# Fitting a nanobody to a charged helical surface

How can a binder cover small hydrophobic side chains while accommodating the charged groups around them? This was the problem posed by a largely helical site on the polymerase/histidinol phosphatase N-terminal domain-containing protein from Gemmataceae, where leucine, valine and alanine lay among arginine, histidine and acidic residues.

Target sequence: MKFDLHLHTSRHSPDSIMHPHELVRRAVEVGLDGIVITEHDYQWPDDELEELRALAPELVILSGIEVSGRDGDLLVYGATDATKLRRGMYWVDLCREAHAQGAATIAAHPNRWGQQFEGIYLSKHPELDGIEMLSNNMDDDLRRRAKDLRERYPQFACLGNSDGHEPEVVGIGFTEFQIPIRNNADLVRAIQGRFCEPKTRNRRATRC

Starting nanobody (VHH): EVQLVESGGGLVQAGGSLRLSCVASGISVRNSVLAWYRQPPGNERDWVATIHKENLSYADSVKGRFTVSRDNAKNTLYLQMNSLEPEDTATYYCWDFFEDIWGQGTLVTVSS

Predicted structure:
Amino acid sequence: MKFDLHLHTSRHSPDSIMHPHELVRRAVEVGLDGIVITEHDYQWPDDELEELRALAPELVILSGIEVSGRDGDLLVYGATDATKLRRGMYWVDLCREAHAQGAATIAAHPNRWGQQFEGIYLSKHPELDGIEMLSNNMDDDLRRRAKDLRERYPQFACLGNSDGHEPEVVGIGFTEFQIPIRNNADLVRAIQGRFCEPKTRNRRATRC
Amino acid sequence: EVQLVESGGGLVQAGGSLRLSCVASGISVRNSVLAWYRQPPGNERDWVATIHKENLSYADSVKGRFTVSRDNAKNTLYLQMNSLEPEDTATYYCWDFFEDIWGQGTLVTVSS
Repeated sequence: MKFDLHLHTSRHSPDSIMHPHELVRRAVEVGLDGIVITEHDYQWPDDELEELRALAPELVILSGIEVSGRDGDLLVYGATDATKLRRGMYWVDLCREAHAQGAATIAAHPNRWGQQFEGIYLSKHPELDGIEMLSNNMDDDLRRRAKDLRERYPQFACLGNSDGHEPEVVGIGFTEFQIPIRNNADLVRAIQGRFCEPKTRNRRATRC
Repeated sequence: EVQLVESGGGLVQAGGSLRLSCVASGISVRNSVLAWYRQPPGNERDWVATIHKENLSYADSVKGRFTVSRDNAKNTLYLQMNSLEPEDTATYYCWDFFEDIWGQGTLVTVSS
């Protein structure tokens, strides 16, 4: 199944110009099997997602959160109470809270904006489940450094996403899951079990 | 040219019923994903119901009271509204997902 798991909409992310309806339309057009909406510091409630699910019943639509952490941005999937995942928290505390809720934790675009990812990881030991290997906001240098991290830390789950803020980039990077994903519990199991492979549309996939 | 035209709105007493129509031109309601939205006075548009093939979906606030349907021969979308309450007062819009086209709306006023 092909998923884009890093997406922002104009409804809840101030820097996005992509209406939620445009996101759903574009995801169907590019042939995704699922999307996960990950607003800045906000997780869509499941009843709000019903509007979008009604538009495209064959598209799996889930929500997660991109937390503006002290160490960097953290993608959290499967949180049951995202209000406990507050902006400005350190990754060690965010990961502990997310895991207490049965959620998975992914470092968004590692090393972006001068982040010293490996220094943080080795000194603070955040319980990360994995890293984002590629997105529209990762240039060739960041993608190469993420590949090096994956080789050095083969235990990481590796995701491919778009970090989409506009319709044109939806699904330009995606994750191919080797198991069926129907809900957040399936998604967490797939990430933590390493049943994921990052890919680009019409490009050679980066191995996870 | 795609157009959607709503009709059937009006004033109705609480507990009453009303049926809205949305006549489509330039698209086929059979092959479309069509929805009803409503905008209460001074508020944002809220989703009401969607029809996609055999799938009927409803907002929690209208489940069991409202029914969406279509007539492919008349190229028309319907919203049957039963057990109406004052909080159902709004302008009702039909919308086509693929073309991203709204109708002009029809006003429903539910008096207590």

All structures and effects described here came from computation, not experiment. Residues are numbered sequentially along each chain, without an antibody numbering scheme. Each candidate was made from the working design, meaning the best so far.

## 1. Phenylalanine 97 to alanine

Phe97, in the binder's third complementarity-determining region (CDR3), lay against target Val24, Arg25 and Leu55 and made a backbone hydrogen bond to Arg25. Once it became alanine, the predicted interaction was undermined. No reliable binding arrangement emerged, plausibly because a methyl group could not cover the same surface as the ring.

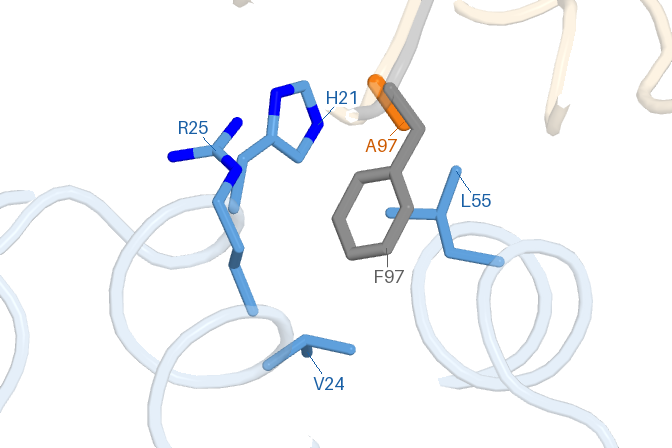
Phenylalanine 97 to alanine is overlaid on the earlier pose, with the old side chain gray, the new one orange and target His21, Val24, Arg25 and Leu55 blue. These views use one predicted model apiece and draw its polar contacts as dashes; the discussion ignores those that don't recur across predictions.

## 2. Phenylalanine 97 to tyrosine

This substitution added a hydroxyl to the same ring, beside target Val24, Arg25 and Leu55. Swapping in tyrosine left a weaker predicted binder. Its placement was uncertain, but burying a hydroxyl without a partner is costly, which may explain the result.

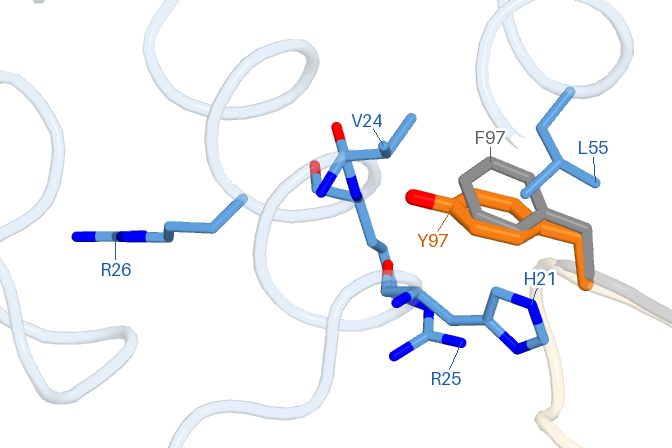
Phenylalanine 97 to tyrosine is overlaid near target His21, Val24, Arg25, Arg26 and Leu55.

## 3. Aspartate 100 to glutamate

Asp100 in CDR3 rested against target Arg25 and formed a salt bridge with it. Computation placed the glutamate candidate about level with the working design, so aspartate stayed. Glu100 kept both interactions, suggesting that charge mattered more than exact length.

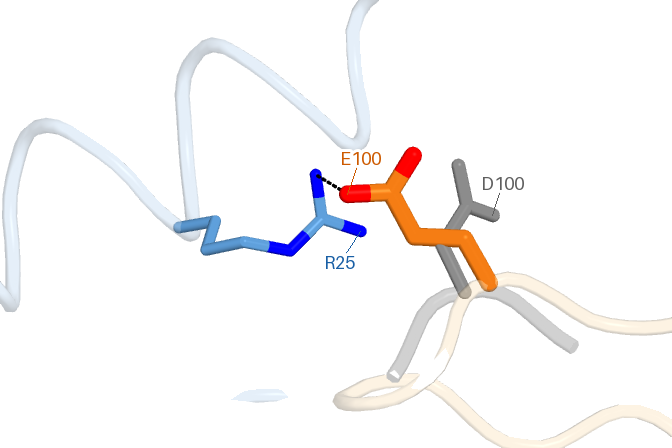
Aspartate 100 to glutamate is shown beside target Arg25.

## 4. Phenylalanine 97 to arginine and phenylalanine 98 to lysine

In CDR3, Phe97 covered target Val24, Arg25 and Leu55, while Phe98 only grazed Arg25. This candidate's predicted engagement faded, and it could not be placed reliably. Positive charges near target Arg25 may have compounded the loss of the rings, although neither substitution was tested alone.

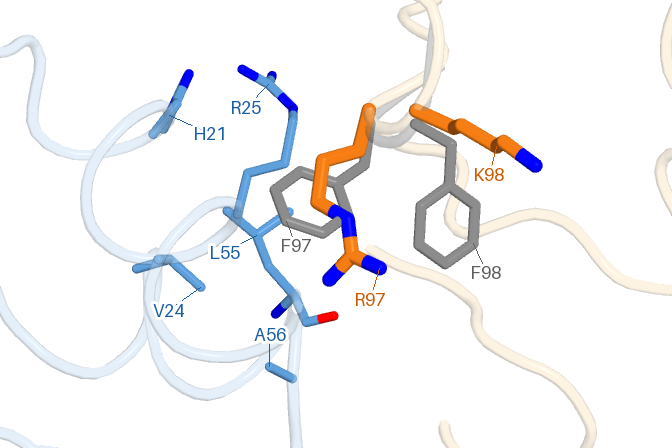
Phenylalanine 97 to arginine and phenylalanine 98 to lysine are overlaid near target Val24, Arg25 and Leu55.

## 5. Threonine 50 to leucine

Thr50 in CDR2 touched target Ala54. With leucine in its place, the modelled interaction weakened. No dependable structure was available to show why.

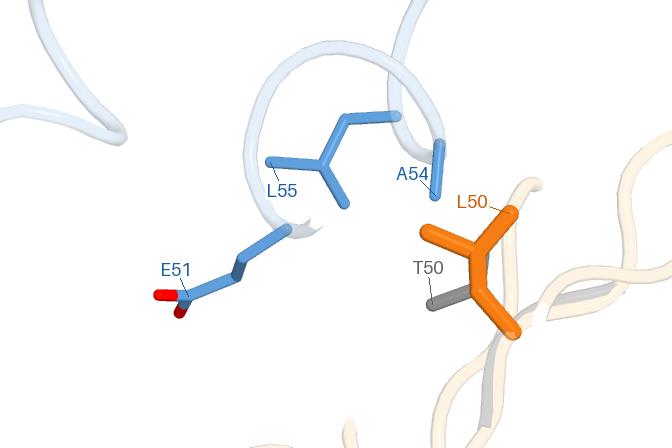
Threonine 50 to leucine is overlaid near target Glu51, Ala54 and Leu55.

## 6. Aspartate 100 to threonine

Here a small neutral residue replaced the binder's salt-bridge partner for target Arg25. The swap was predicted to leave a weaker binder. Its contacts were unresolved, but loss of the charge pair was a likely cause, since glutamate had been tolerated.

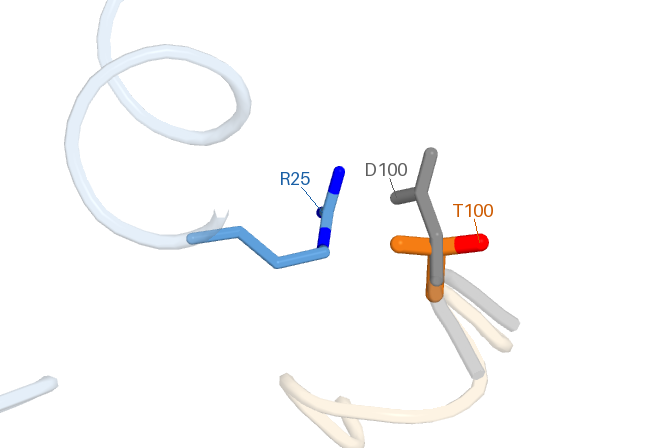
Aspartate 100 to threonine is shown beside target Arg25.

## 7. Threonine 50 to valine and phenylalanine 97 to tyrosine

Binder Thr50 met target Ala54, and binder Phe97 met target Val24, Arg25 and Leu55. The prediction put this pair below the working design, with no trustworthy pose. Tyrosine had already been unfavorable alone, so valine's effect remained unknown.

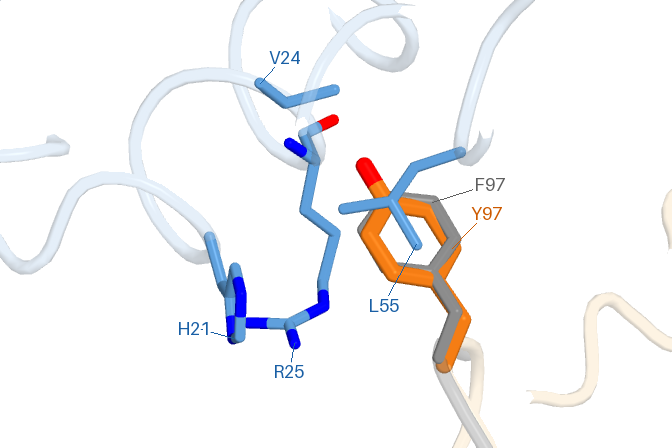
Phenylalanine 97 to tyrosine is overlaid near target His21, Val24, Arg25 and Leu55.

## 8. Serine 57 to arginine

Ser57 in CDR2 sat against target Ala54. The arginine candidate's modelled hold on the target slackened. Its geometry was uncertain, though a long, charged side chain may have been hard to accommodate at so close a contact.

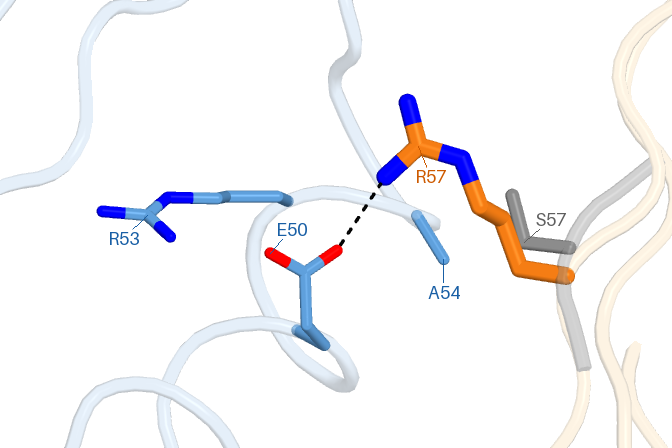
Serine 57 to arginine is shown with target Glu50, Arg53 and Ala54.

## 9. Histidine 52 to arginine and aspartate 100 to threonine

His52 in CDR2 leaned on target Pro57, while binder Asp100 paired with target Arg25. Once both were replaced, the predicted interaction suffered, and no clear arrangement emerged. Losing the salt bridge could have sufficed, so little could be concluded about arginine.

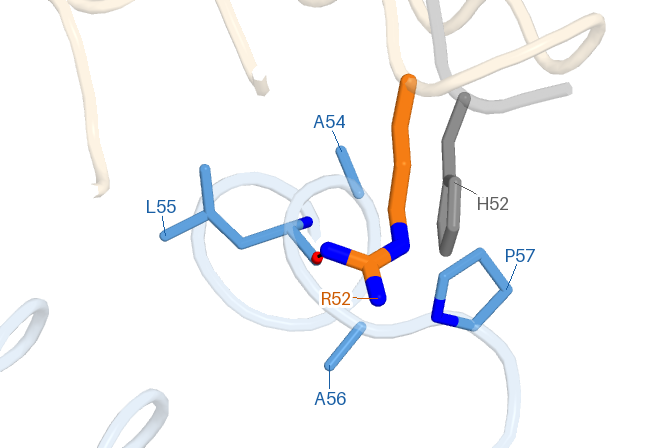
Histidine 52 to arginine is shown with target Ala54, Leu55, Ala56 and Pro57.

## 10. Aspartate 100 to tyrosine

This substitution exchanged the binder carboxylate facing target Arg25 for an aromatic ring. Bringing in tyrosine lowered the expected binding strength and left the pose in doubt. Rings can stack against arginine, but this one apparently could not compensate for the missing charge.

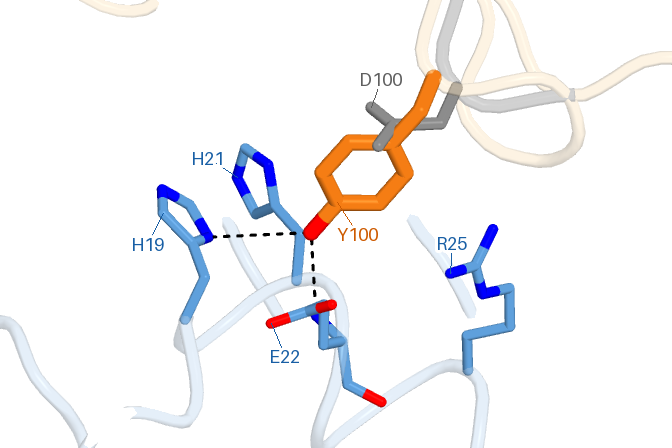
Aspartate 100 to tyrosine is shown with target His19, His21, Glu22 and Arg25.

## 11. Phenylalanine 98 to tryptophan

Binder Phe98 made only glancing contact with target Arg25. Computation placed tryptophan far above the working design, and it was carried forward. Trp98 lay against target Arg25, Val28 and Glu29. Its larger ring system probably reached surface that phenylalanine had missed, including the hydrocarbon portions of the charged side chains.

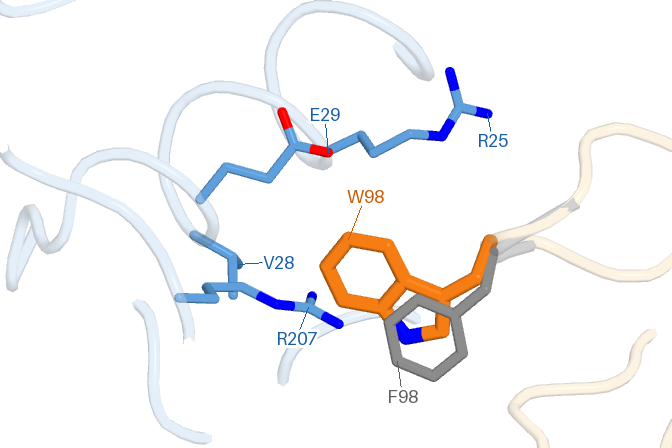
Phenylalanine 98 to tryptophan is shown with target Arg25, Val28, Glu29 and Arg207.

## 12. Asparagine 31 to threonine and histidine 52 to asparagine

Asn31 in CDR1 had no stable target contact, whereas binder His52 touched target Pro57. This candidate's predicted engagement intensified, and both substitutions joined the working design.

Thr31 also lacked a steady partner, but Asn52 hydrogen-bonded to the backbone of target Ala54 and Leu55. Helix ends often expose backbone groups that an amide can satisfy. These bonds were the likelier source of the gain, although neither substitution was isolated.

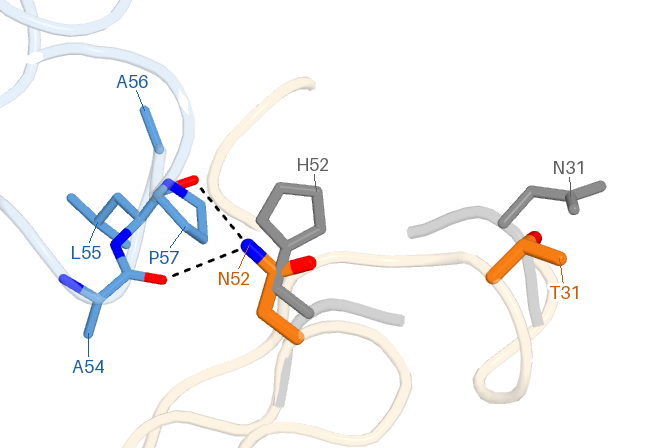
Histidine 52 to asparagine and asparagine 31 to threonine are shown with target Ala54, Leu55, Ala56 and Pro57.

## 13. Threonine 50 to valine and tryptophan 98 to glycine

In the working design, Thr50 touched target Ala54, and Trp98 covered target Arg25 and Val28. Once both were changed, the modelled interaction was severely undermined.

Val50 reached target Ala54 and Leu55, but Gly98 scarcely met Arg25. Binder Asn52 lost its hydrogen bond to target Ala54, while a potentially repulsive approach between binder Asp60 and target Asp47 disappeared. Removing the tryptophan ring probably dominated, though valine may have contributed.

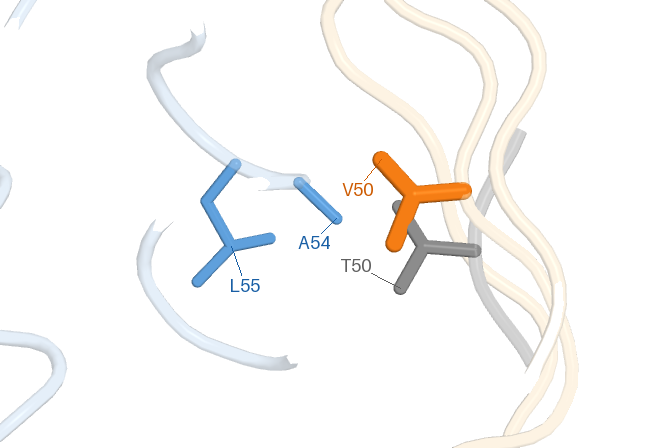
Threonine 50 to valine is shown with target Ala54 and Leu55.

## 14. Arginine 30 to serine and glutamate 99 to arginine

Neither Arg30 in CDR1 nor Glu99 in CDR3 touched the target consistently. Swapping in serine and arginine gave a stronger predicted binder, and both were kept. The new residues also lacked steady partners, so the contacts did not explain the gain.

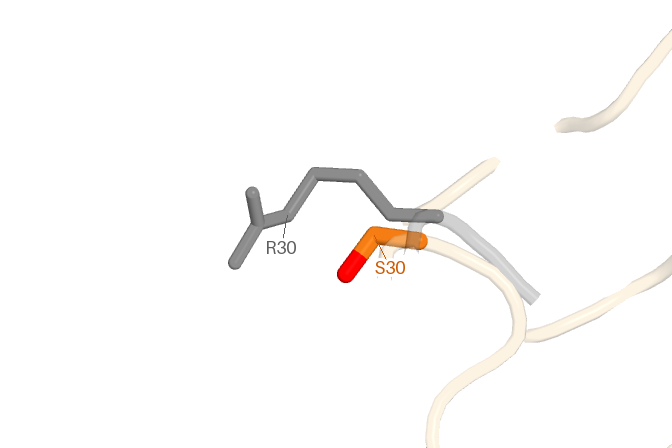
Arginine 30 to serine is shown with no target residue near enough to draw.

## 15. Threonine 50 to phenylalanine and tryptophan 98 to arginine

Binder Thr50 still rested on target Ala54, and binder Trp98 on target Arg25 and Val28. The prediction placed this candidate far below the working design.

The nanobody shifted, with Phe50 against target His21, Ala54 and Leu55 and Arg98 making no lasting contact. Binder Tyr37, Trp47 and Trp95 gained contacts with target His19, His21 and Arg25, respectively. However, binder Val33 left target Leu55, and Tyr37 lost its packing and hydrogen bond with target Glu51. Added bulk at position 50 and loss of the tryptophan may both have displaced the binder.

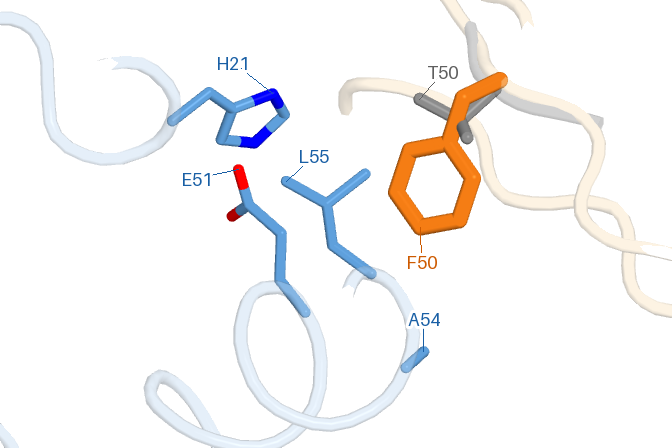
Threonine 50 to phenylalanine is shown near target His21, Glu51, Ala54 and Leu55, with the old binder overlaid on the new pose.

## The resulting design

Candidate 14 was the best overall, with predicted binding far better than at the start. It carried arginine 30 to serine, asparagine 31 to threonine, histidine 52 to asparagine, phenylalanine 98 to tryptophan and glutamate 99 to arginine, and its interface was modelled with confidence.

Final sequence: EVQLVESGGGLVQAGGSLRLSCVASGISVSTSVLAWYRQPPGNERDWVATINKENLSYADSVKGRFTVSRDNAKNTLYLQMNSLEPEDTATYYCWDFWRDIWGQGTLVTVSS

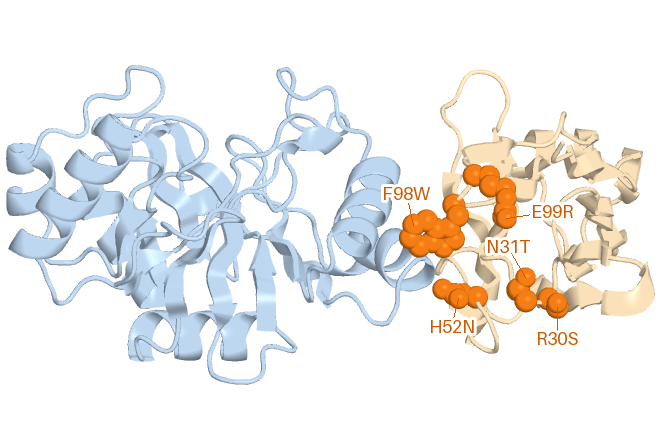
The whole final complex is shown with the target pale blue, the binder pale orange and the substituted side chains as orange spheres.

## What this target wants from a binder

In CDR3, the predictions favored phenylalanine at 97 against target Val24, Arg25 and Leu55, tryptophan at 98 across Arg25 and Val28, and an acidic residue at 100 to pair with Arg25. In CDR2, they favored asparagine at 52 beside the target backbone, though it was tested only with Thr31. Binder Ser30 and Arg99 helped as a pair, for unclear reasons.

Unvaried binder residues supplied further contacts: Val33 with target Leu55, Trp95 with His21 and Leu55, framework Tyr37 with His21 and Glu51, and framework Trp47 with Glu50 and Glu51.

The predictions argued against replacing binder Phe97, even with tyrosine, removing the charge at 100, or enlarging Thr50 to leucine or Ser57 to arginine. The largest predicted losses came from paired substitutions that changed Thr50 and gave up Trp98.